Nanobody replacements against a DUF559 domain-containing protein

Target, a DUF559 domain-containing protein from Alphaproteobacteria: MDAKPRTRARAKALRQDMSLPEVLLWRELRGDRLEGLRFRRQHPFGLYVLDFYCDPVRLAVEVDGAMHYVEDRPERDAARDAFLVQAGIRTLRLPARVVLKDMATALDTILAVVREHSAGCSPLGELSPLRGD

Starting nanobody: ELQLVESGGGLVQAGGSLTVSCAASGFTFEFAPMGWSRQAPGKERELVAAILASGSTYYADTVKGRFTISRDNAKNTLYLQMNSLKPEDTAMYYCAKLSLLLLRGYTYWGQGTQVTVSG

Structure prediction before any mutation:
Amino acid sequence: MDAKPRTRARAKALRQDMSLPEVLLWRELRGDRLEGLRFRRQHPFGLYVLDFYCDPVRLAVEVDGAMHYVEDRPERDAARDAFLVQAGIRTLRLPARVVLKDMATALDTILAVVREHSAGCSPLGELSPLRGD
Amino acid sequence: ELQLVESGGGLVQAGGSLTVSCAASGFTFEFAPMGWSRQAPGKERELVAAILASGSTYYADTVKGRFTISRDNAKNTLYLQMNSLKPEDTAMYYCAKLSLLLLRGYTYWGQGTQVTVSG
């Protein structure tokens, strides 16, 4: 869905004024660094600006509690969520604390959601051994 | 810092039940994918159950229908309820903080708790 000109201008402005947790998360997502997933930051979509958006998997990742946005009211969030669901976009909200204090967990959460809802794939496969180390 | 401490292992008769627990600290437990692995003597470590932040669960075929993984985010505790135990379930059971980051991630394991199934 194409964004309106006002929304595009707002997205451009927000890219210049990202909060610290947003800056830190973007450093991990940019350049397809998270397992080849192509994220865009402050992505205009309809009437909204999405913090981070990956179109191939239709996932929006939002940093919840970002200090620069005082209008995170439940009613506005519900309308935004309903719009995104209708457009086939899933939203994952990550608390700013997780992004600031435990980036590895934040990234694993994103990957779990991507794999859980990717086209017909289980996030863990058929419980093939997960190898770490 | 990061700690995974398993408990609740022991000796149980075949057909019996046992719950093992894992106290977790040093990371944001609520959002971490977690799991249980096991290793019997002379065998490779096997992931037997996993649970995602969403609550979605996954089980190895050898334990499906008999084992149940769960988490209590208020207590930062992971559980594995094991029913209908068989001698083949005898192993050291490890709590795991899983990573899906294939190139950059590490899975962390606890020290394990022994489960021995007799009969």

The site centres on a target helix carrying L107, D108, L111 and A112, with hydrophobic V98 and L124 and acidic E28, E35 and E116 around it. All structures and effects on binding are computed, not measured, and reflect how a structure prediction model judges the interface. Numbering is sequential along each chain rather than by an antibody scheme. Each variant is made from and compared with the template, the best design so far.

1. Q: Binder F31 in CDR1 rests on target P95 and V98, and binder L101 in CDR3 on target L107, D108 and L111. What does F31Y+L101I do? A: It is predicted to be neutral, so the template stays. Y31 keeps the old contacts, while I101 leaves L111 and gains a backbone hydrogen bond to D108. Gains and losses here and elsewhere may cancel.

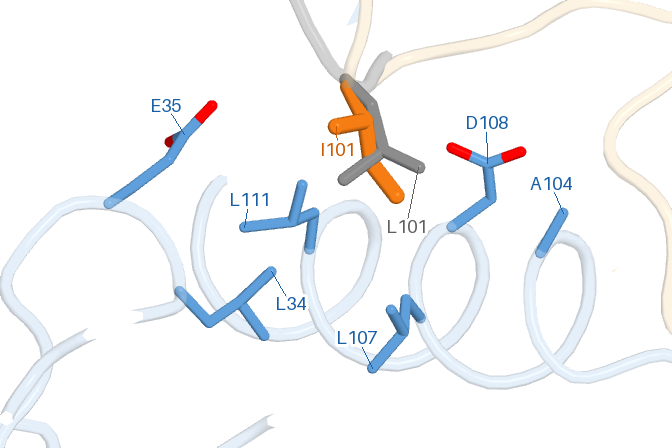
L101I near target L107, D108 and L111, with the old side chain gray, the new one orange and target residues blue. These views use one predicted model apiece and draw its polar contacts as dashes; some don't hold up in repeat predictions, and the text doesn't count them.

2. Q: Binder T28 touches target V98 and hydrogen-bonds to D102, while binder F31 covers target P95 and V98. How does T28Y+F31R fare? A: The pair is predicted to be harmful. No reliable pose emerges, so the cause is uncertain, though arginine's charge may suit this nonpolar patch poorly.

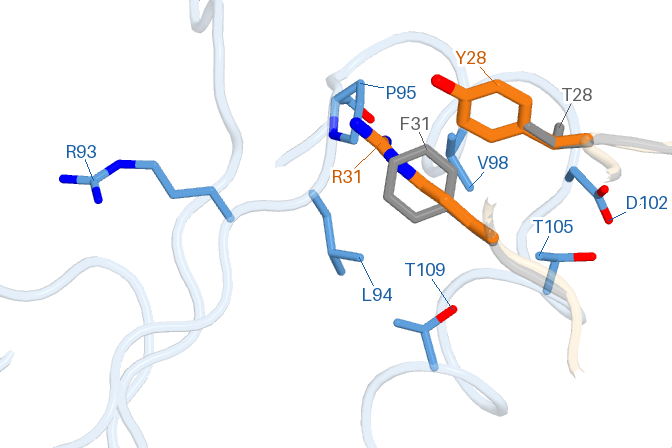
T28Y+F31R laid onto the template's pose, near target P95, V98 and D102.

3. Q: Binder P33 lies against target D108, and binder T28 against target V98 and D102. What about T28Y+P33K? A: This is predicted to be deleterious, and its placement is uncertain. Losing threonine's hydrogen bond or proline's rigidity could matter, but neither replacement is tested alone.

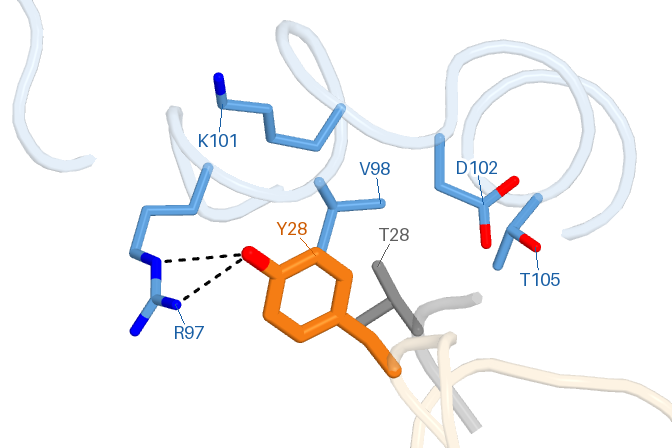
T28Y near target V98, D102 and T105.

4. Q: Binder A32 grazes target T105, and binder L52 in CDR2 meets target A112, E116 and P123. What follows from A32S+L52I? A: The variant is predicted to be harmful. Without a dependable pose, contacts cannot show whether the added hydroxyl or the altered branching is responsible.

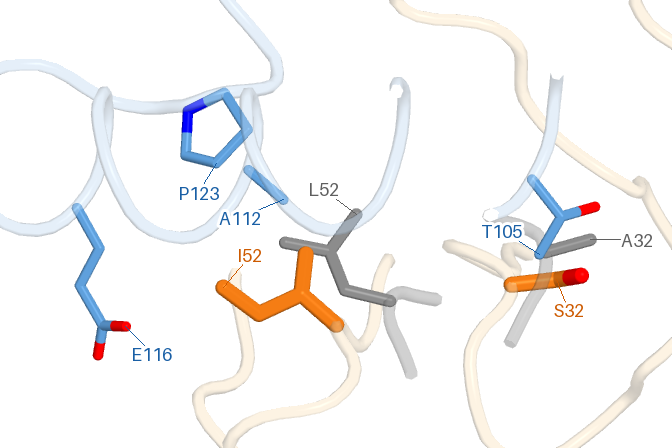
A32S+L52I near target T105, A112, E116 and P123.

5. Q: Binder S56 hydrogen-bonds to target E116, and binder L101 sits on target L107, D108 and L111. What is the effect of S56I+L101T? A: It is predicted to be deleterious. The binding geometry is unresolved, but removing a hydrogen-bond donor and putting a smaller, polar residue beside leucines are both plausible costs.

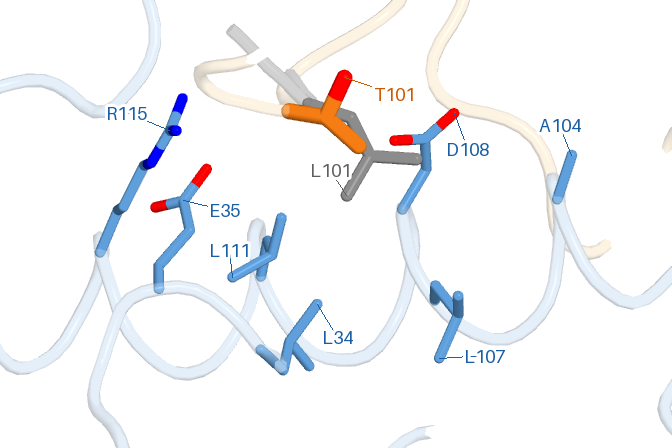
L101T near target L107, D108 and L111.

6. Q: Binder G105 has no lasting target contact, whereas binder S56 bonds to target E116. How does S56I+G105D compare? A: Together they are predicted to be harmful, with no trustworthy pose. Serine's hydroxyl is again missing, and aspartate may restrict CDR3 or be repelled by the acidic site.

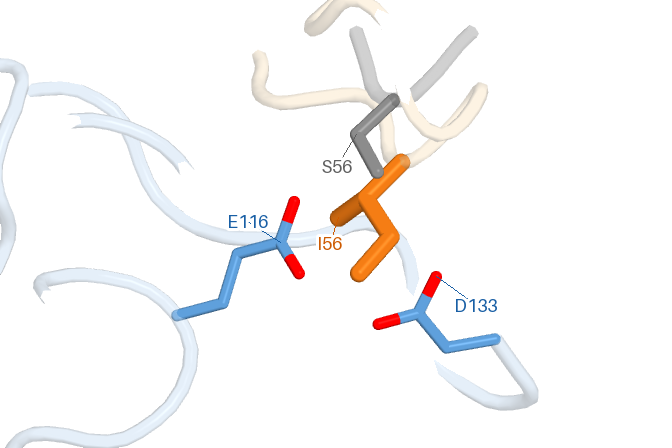
S56I near target E116 and D133.

7. Q: Binder A32 brushes target T105, while binder L100 contacts target L111 and A112 and bonds through its backbone to D108. What does A32Y+L100H do? A: The change is predicted to be deleterious. No clear pose results; tyrosine may crowd its surroundings, or histidine may be too polar for this helix face.

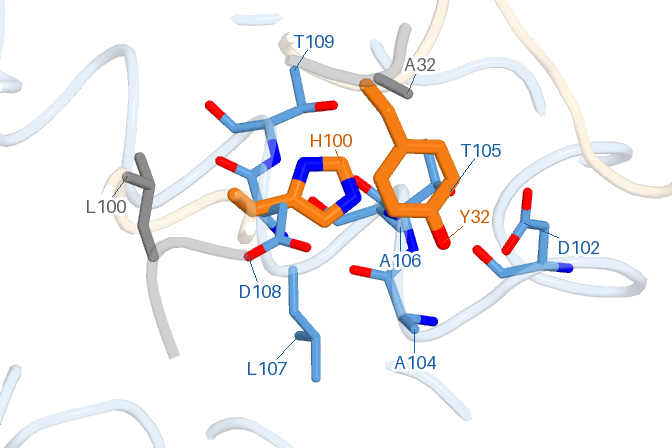
A32Y+L100H laid onto the template's pose, near target T105, D108 and T109.

8. Q: Binder L102 holds target E35 through a backbone hydrogen bond, and binder F31 lies on target P95 and V98. What about F31Y+L102R? A: This pair is predicted to be beneficial and becomes the template. Y31 preserves the old contacts, and R102 forms a salt bridge with E35. That charge pairing is a plausible explanation, although no variant isolates it.

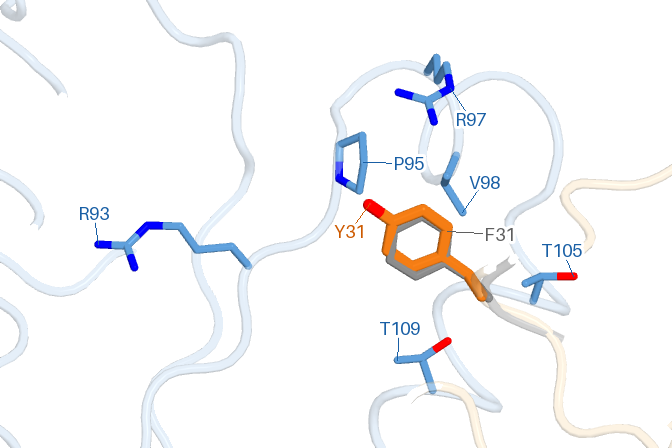
F31Y near target P95, V98 and T109.

9. Q: Binder L101 now touches target A104, L107 and L111. How does L101M fare? A: It is predicted to be strongly beneficial and is carried forward. M101 keeps those contacts, reaches target L34 and makes a backbone hydrogen bond to D108. Its longer, flexible, unbranched side chain probably fits this hydrophobic pocket better.

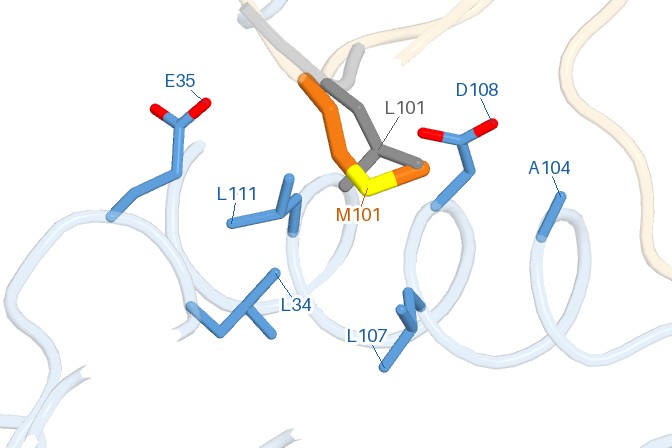
L101M near target L34, A104, L107 and L111.

10. Q: Binder A50 in CDR2 touches target L124. What follows from A50I? A: The replacement is predicted to be harmless but brings no clear gain, so the template stays. I50 also reaches target L127, while the pose shifts and binder Y58 leaves target L127, S128 and P129. The extra bulk seems only to trade contacts.

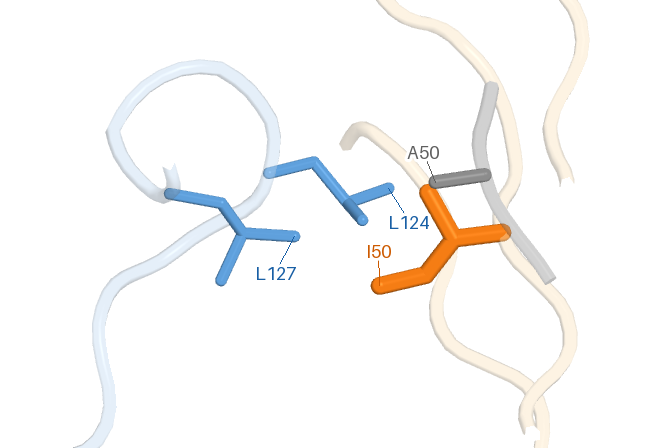
A50I near target L124 and L127.

11. Q: Binder L98 rests on target L124, and binder M101 among target L34, A104, L107 and L111. What does L98A+M101I do? A: It is predicted to be severely deleterious. A98 still meets L124, and I101 keeps L34 but loses A104. The pose moves, breaking hydrogen bonds to target T105, R115 and E116. Either reduced support for CDR3 or a poorly fitting branched side chain could be responsible.

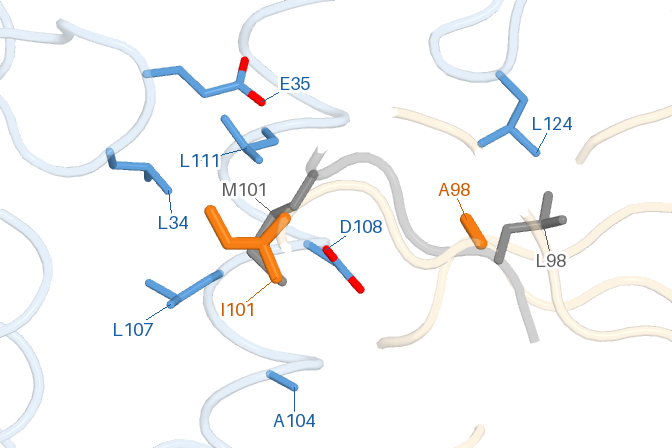
L98A+M101I near target L34, A104, L107, L111 and L124.

12. Q: Binder A32 makes only glancing contact with target T105. What is the effect of A32S alone? A: This small change is predicted to be very harmful. S32 gains a hydrogen bond to T105, so the contacts do not explain the result. One possibility is that taking the hydroxyl out of water costs more than the bond repays.

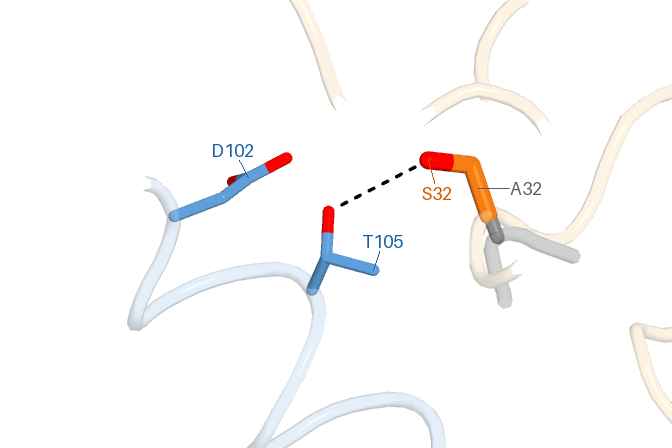
A32S near target D102 and T105.

13. Q: Binder Y31 covers target P95 and V98, while binder R104 forms a salt bridge with target E28 close to the like-charged R33. How does Y31N+R104E compare? A: The variant is predicted to be highly deleterious and cannot be placed reliably. Asparagine offers little nonpolar surface, and repulsion from E28 may outweigh any attraction of glutamate to R33.

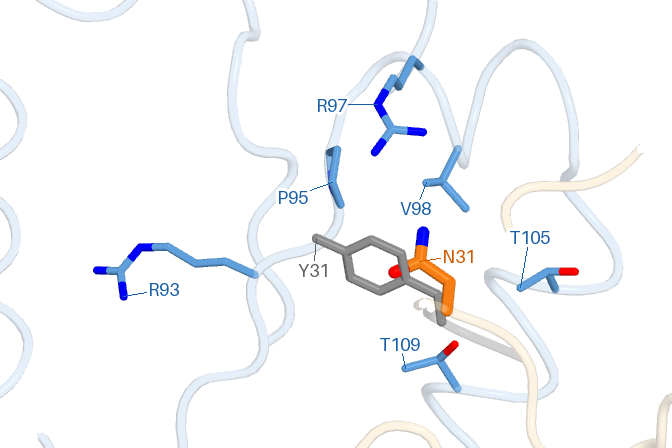
Y31N laid onto the template's pose, near target P95, V98 and T109.

14. Q: Binder F27 skims target D102, and binder S56 hydrogen-bonds to target E116. What about F27Y+S56G? A: These replacements are predicted to be harmful. Y27 remains peripheral, and G56 loses the bond. In a shifted pose, binder Y58 bonds to E116 but leaves target L127, S128 and P129. Every variant replacing S56 has lost ground, suggesting its hydroxyl matters, though each carries another change.

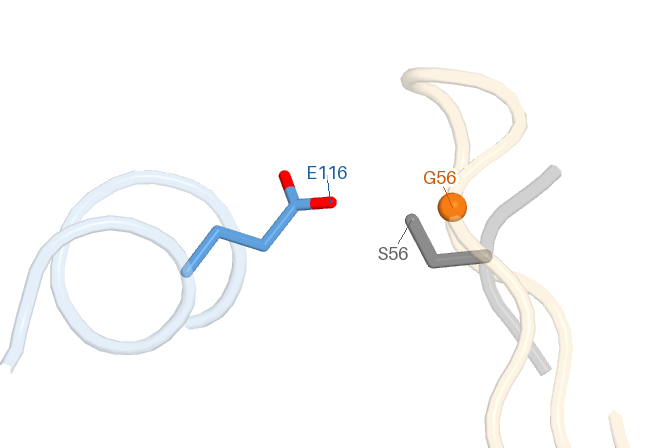
S56G near target E116.

15. Q: Binder F27 grazes target D102; binder L100 contacts target L111, A112 and L124, with backbone bonds to D108 and R115. What does F27L+L100G do? A: The combination is predicted to be strongly deleterious, and no convincing pose is found. Glycine probably empties a central hydrophobic contact and loosens CDR3, although F27L may contribute.

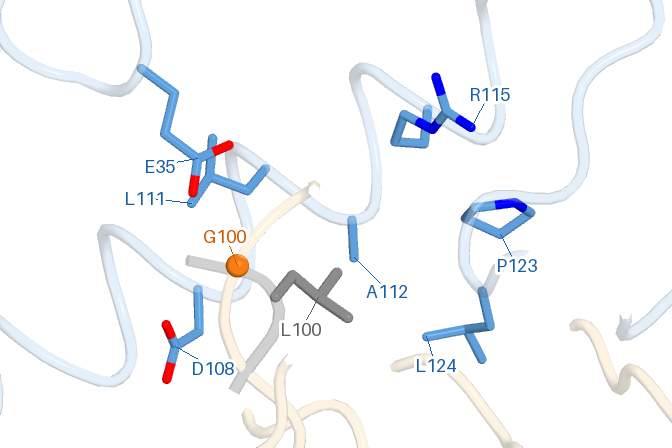
L100G near target D108, L111, A112, R115 and L124.

16. Q: Binder Y58 in CDR2 spreads across target P123, L127, S128 and P129. How does Y58A fare? A: It is predicted to be harmful. A58 touches only target L124, and binder Y59 loses its backbone bond to target S128 and its contact with L130. The broad ring likely helps hold this stretch of the target.

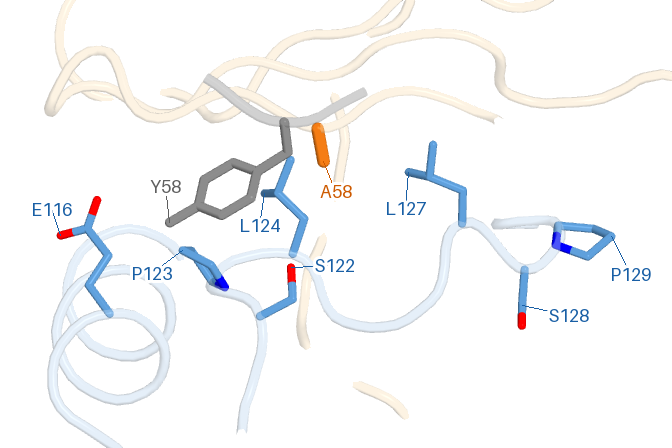
Y58A near target P123, L124, L127, S128 and P129.

17. Q: Binder Y31 sits on target P95 and V98, and binder L52 on target A112 and E116. What follows from Y31L+L52I? A: The pair is predicted to be helpful and becomes the template. L31 gives up P95 but keeps V98 and the backbone bond to target T109, while I52 retains its partners. The pose shifts, bringing binder L100 onto target L127 and drawing binder Y58 off target S128 and P129. Better overall seating may explain the gain, which cannot be assigned to either replacement.

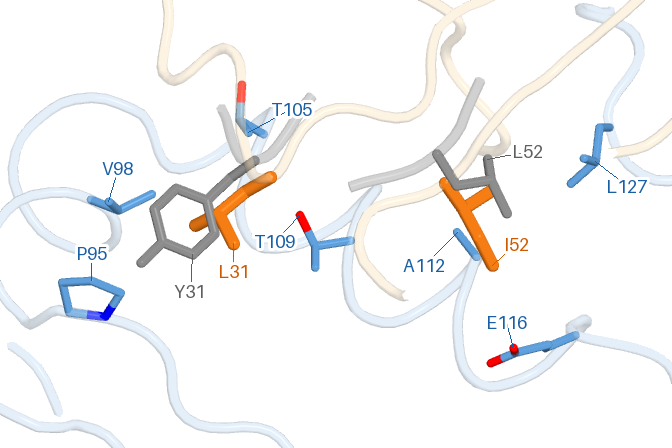
Y31L+L52I near target P95, V98, T109, A112 and E116.

18. Q: Binder M101 lies against target L34, L107 and L111. What is the effect of M101L? A: Restoring leucine is predicted to be deleterious, so methionine stays. L101 misses L34, and binder L100 loses target L127. This supports the idea that methionine's reach and shape suit the pocket.

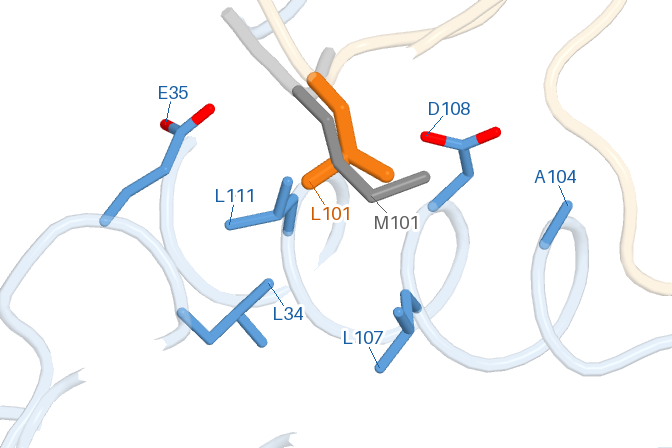
M101L near target L34, L107 and L111.

The best design overall is variant 17, whose net change from the start, F31L+L52I+L101M+L102R, is predicted to be strongly beneficial.

Final nanobody: ELQLVESGGGLVQAGGSLTVSCAASGFTFELAPMGWSRQAPGKERELVAAIIASGSTYYADTVKGRFTISRDNAKNTLYLQMNSLKPEDTAMYYCAKLSLMRLRGYTYWGQGTQVTVSG

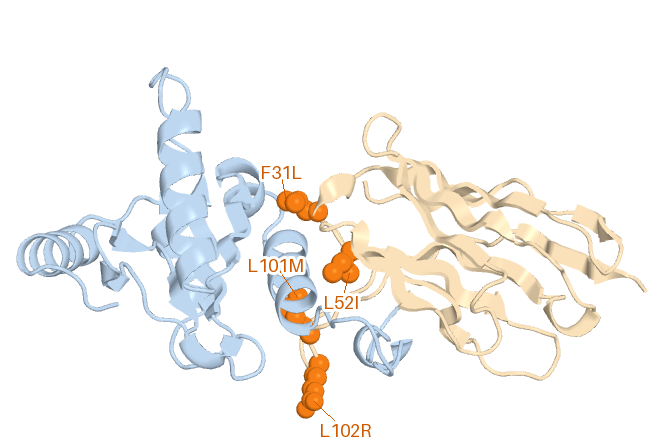
The final complex, with the target pale blue, the binder pale orange and side chains that differ from the start as orange spheres.

For this target, the predictions favor a CDR3 with a hydrophobic centre and positive charges beside it. The clearest preference is methionine at binder position 101, against target L34, L107 and L111. Binder L100 covers target L111 and A112, while binder R102 and R104 pair with target E35 and E28, respectively.

Around that centre, they favor a hydrophobic residue at binder position 31 against target V98, an aliphatic one at binder position 52 against target A112, and tyrosine over alanine at binder position 58, near target L124 and L127. Small hydroxyl side chains supply modelled hydrogen bonds to acids: binder T28 to target D102, and binder S54 and S56 to target E116.

The predictions argue most directly against serine at binder position 32, alanine at 58 and a return to leucine at 101. Paired replacements also suggest avoiding polar residues at 31, 100 and 101, glycine at 100, loss of S56 and added negative charge in CDR3. An extra contact or hydrogen bond does not by itself improve predicted binding, as A50I and A32S show.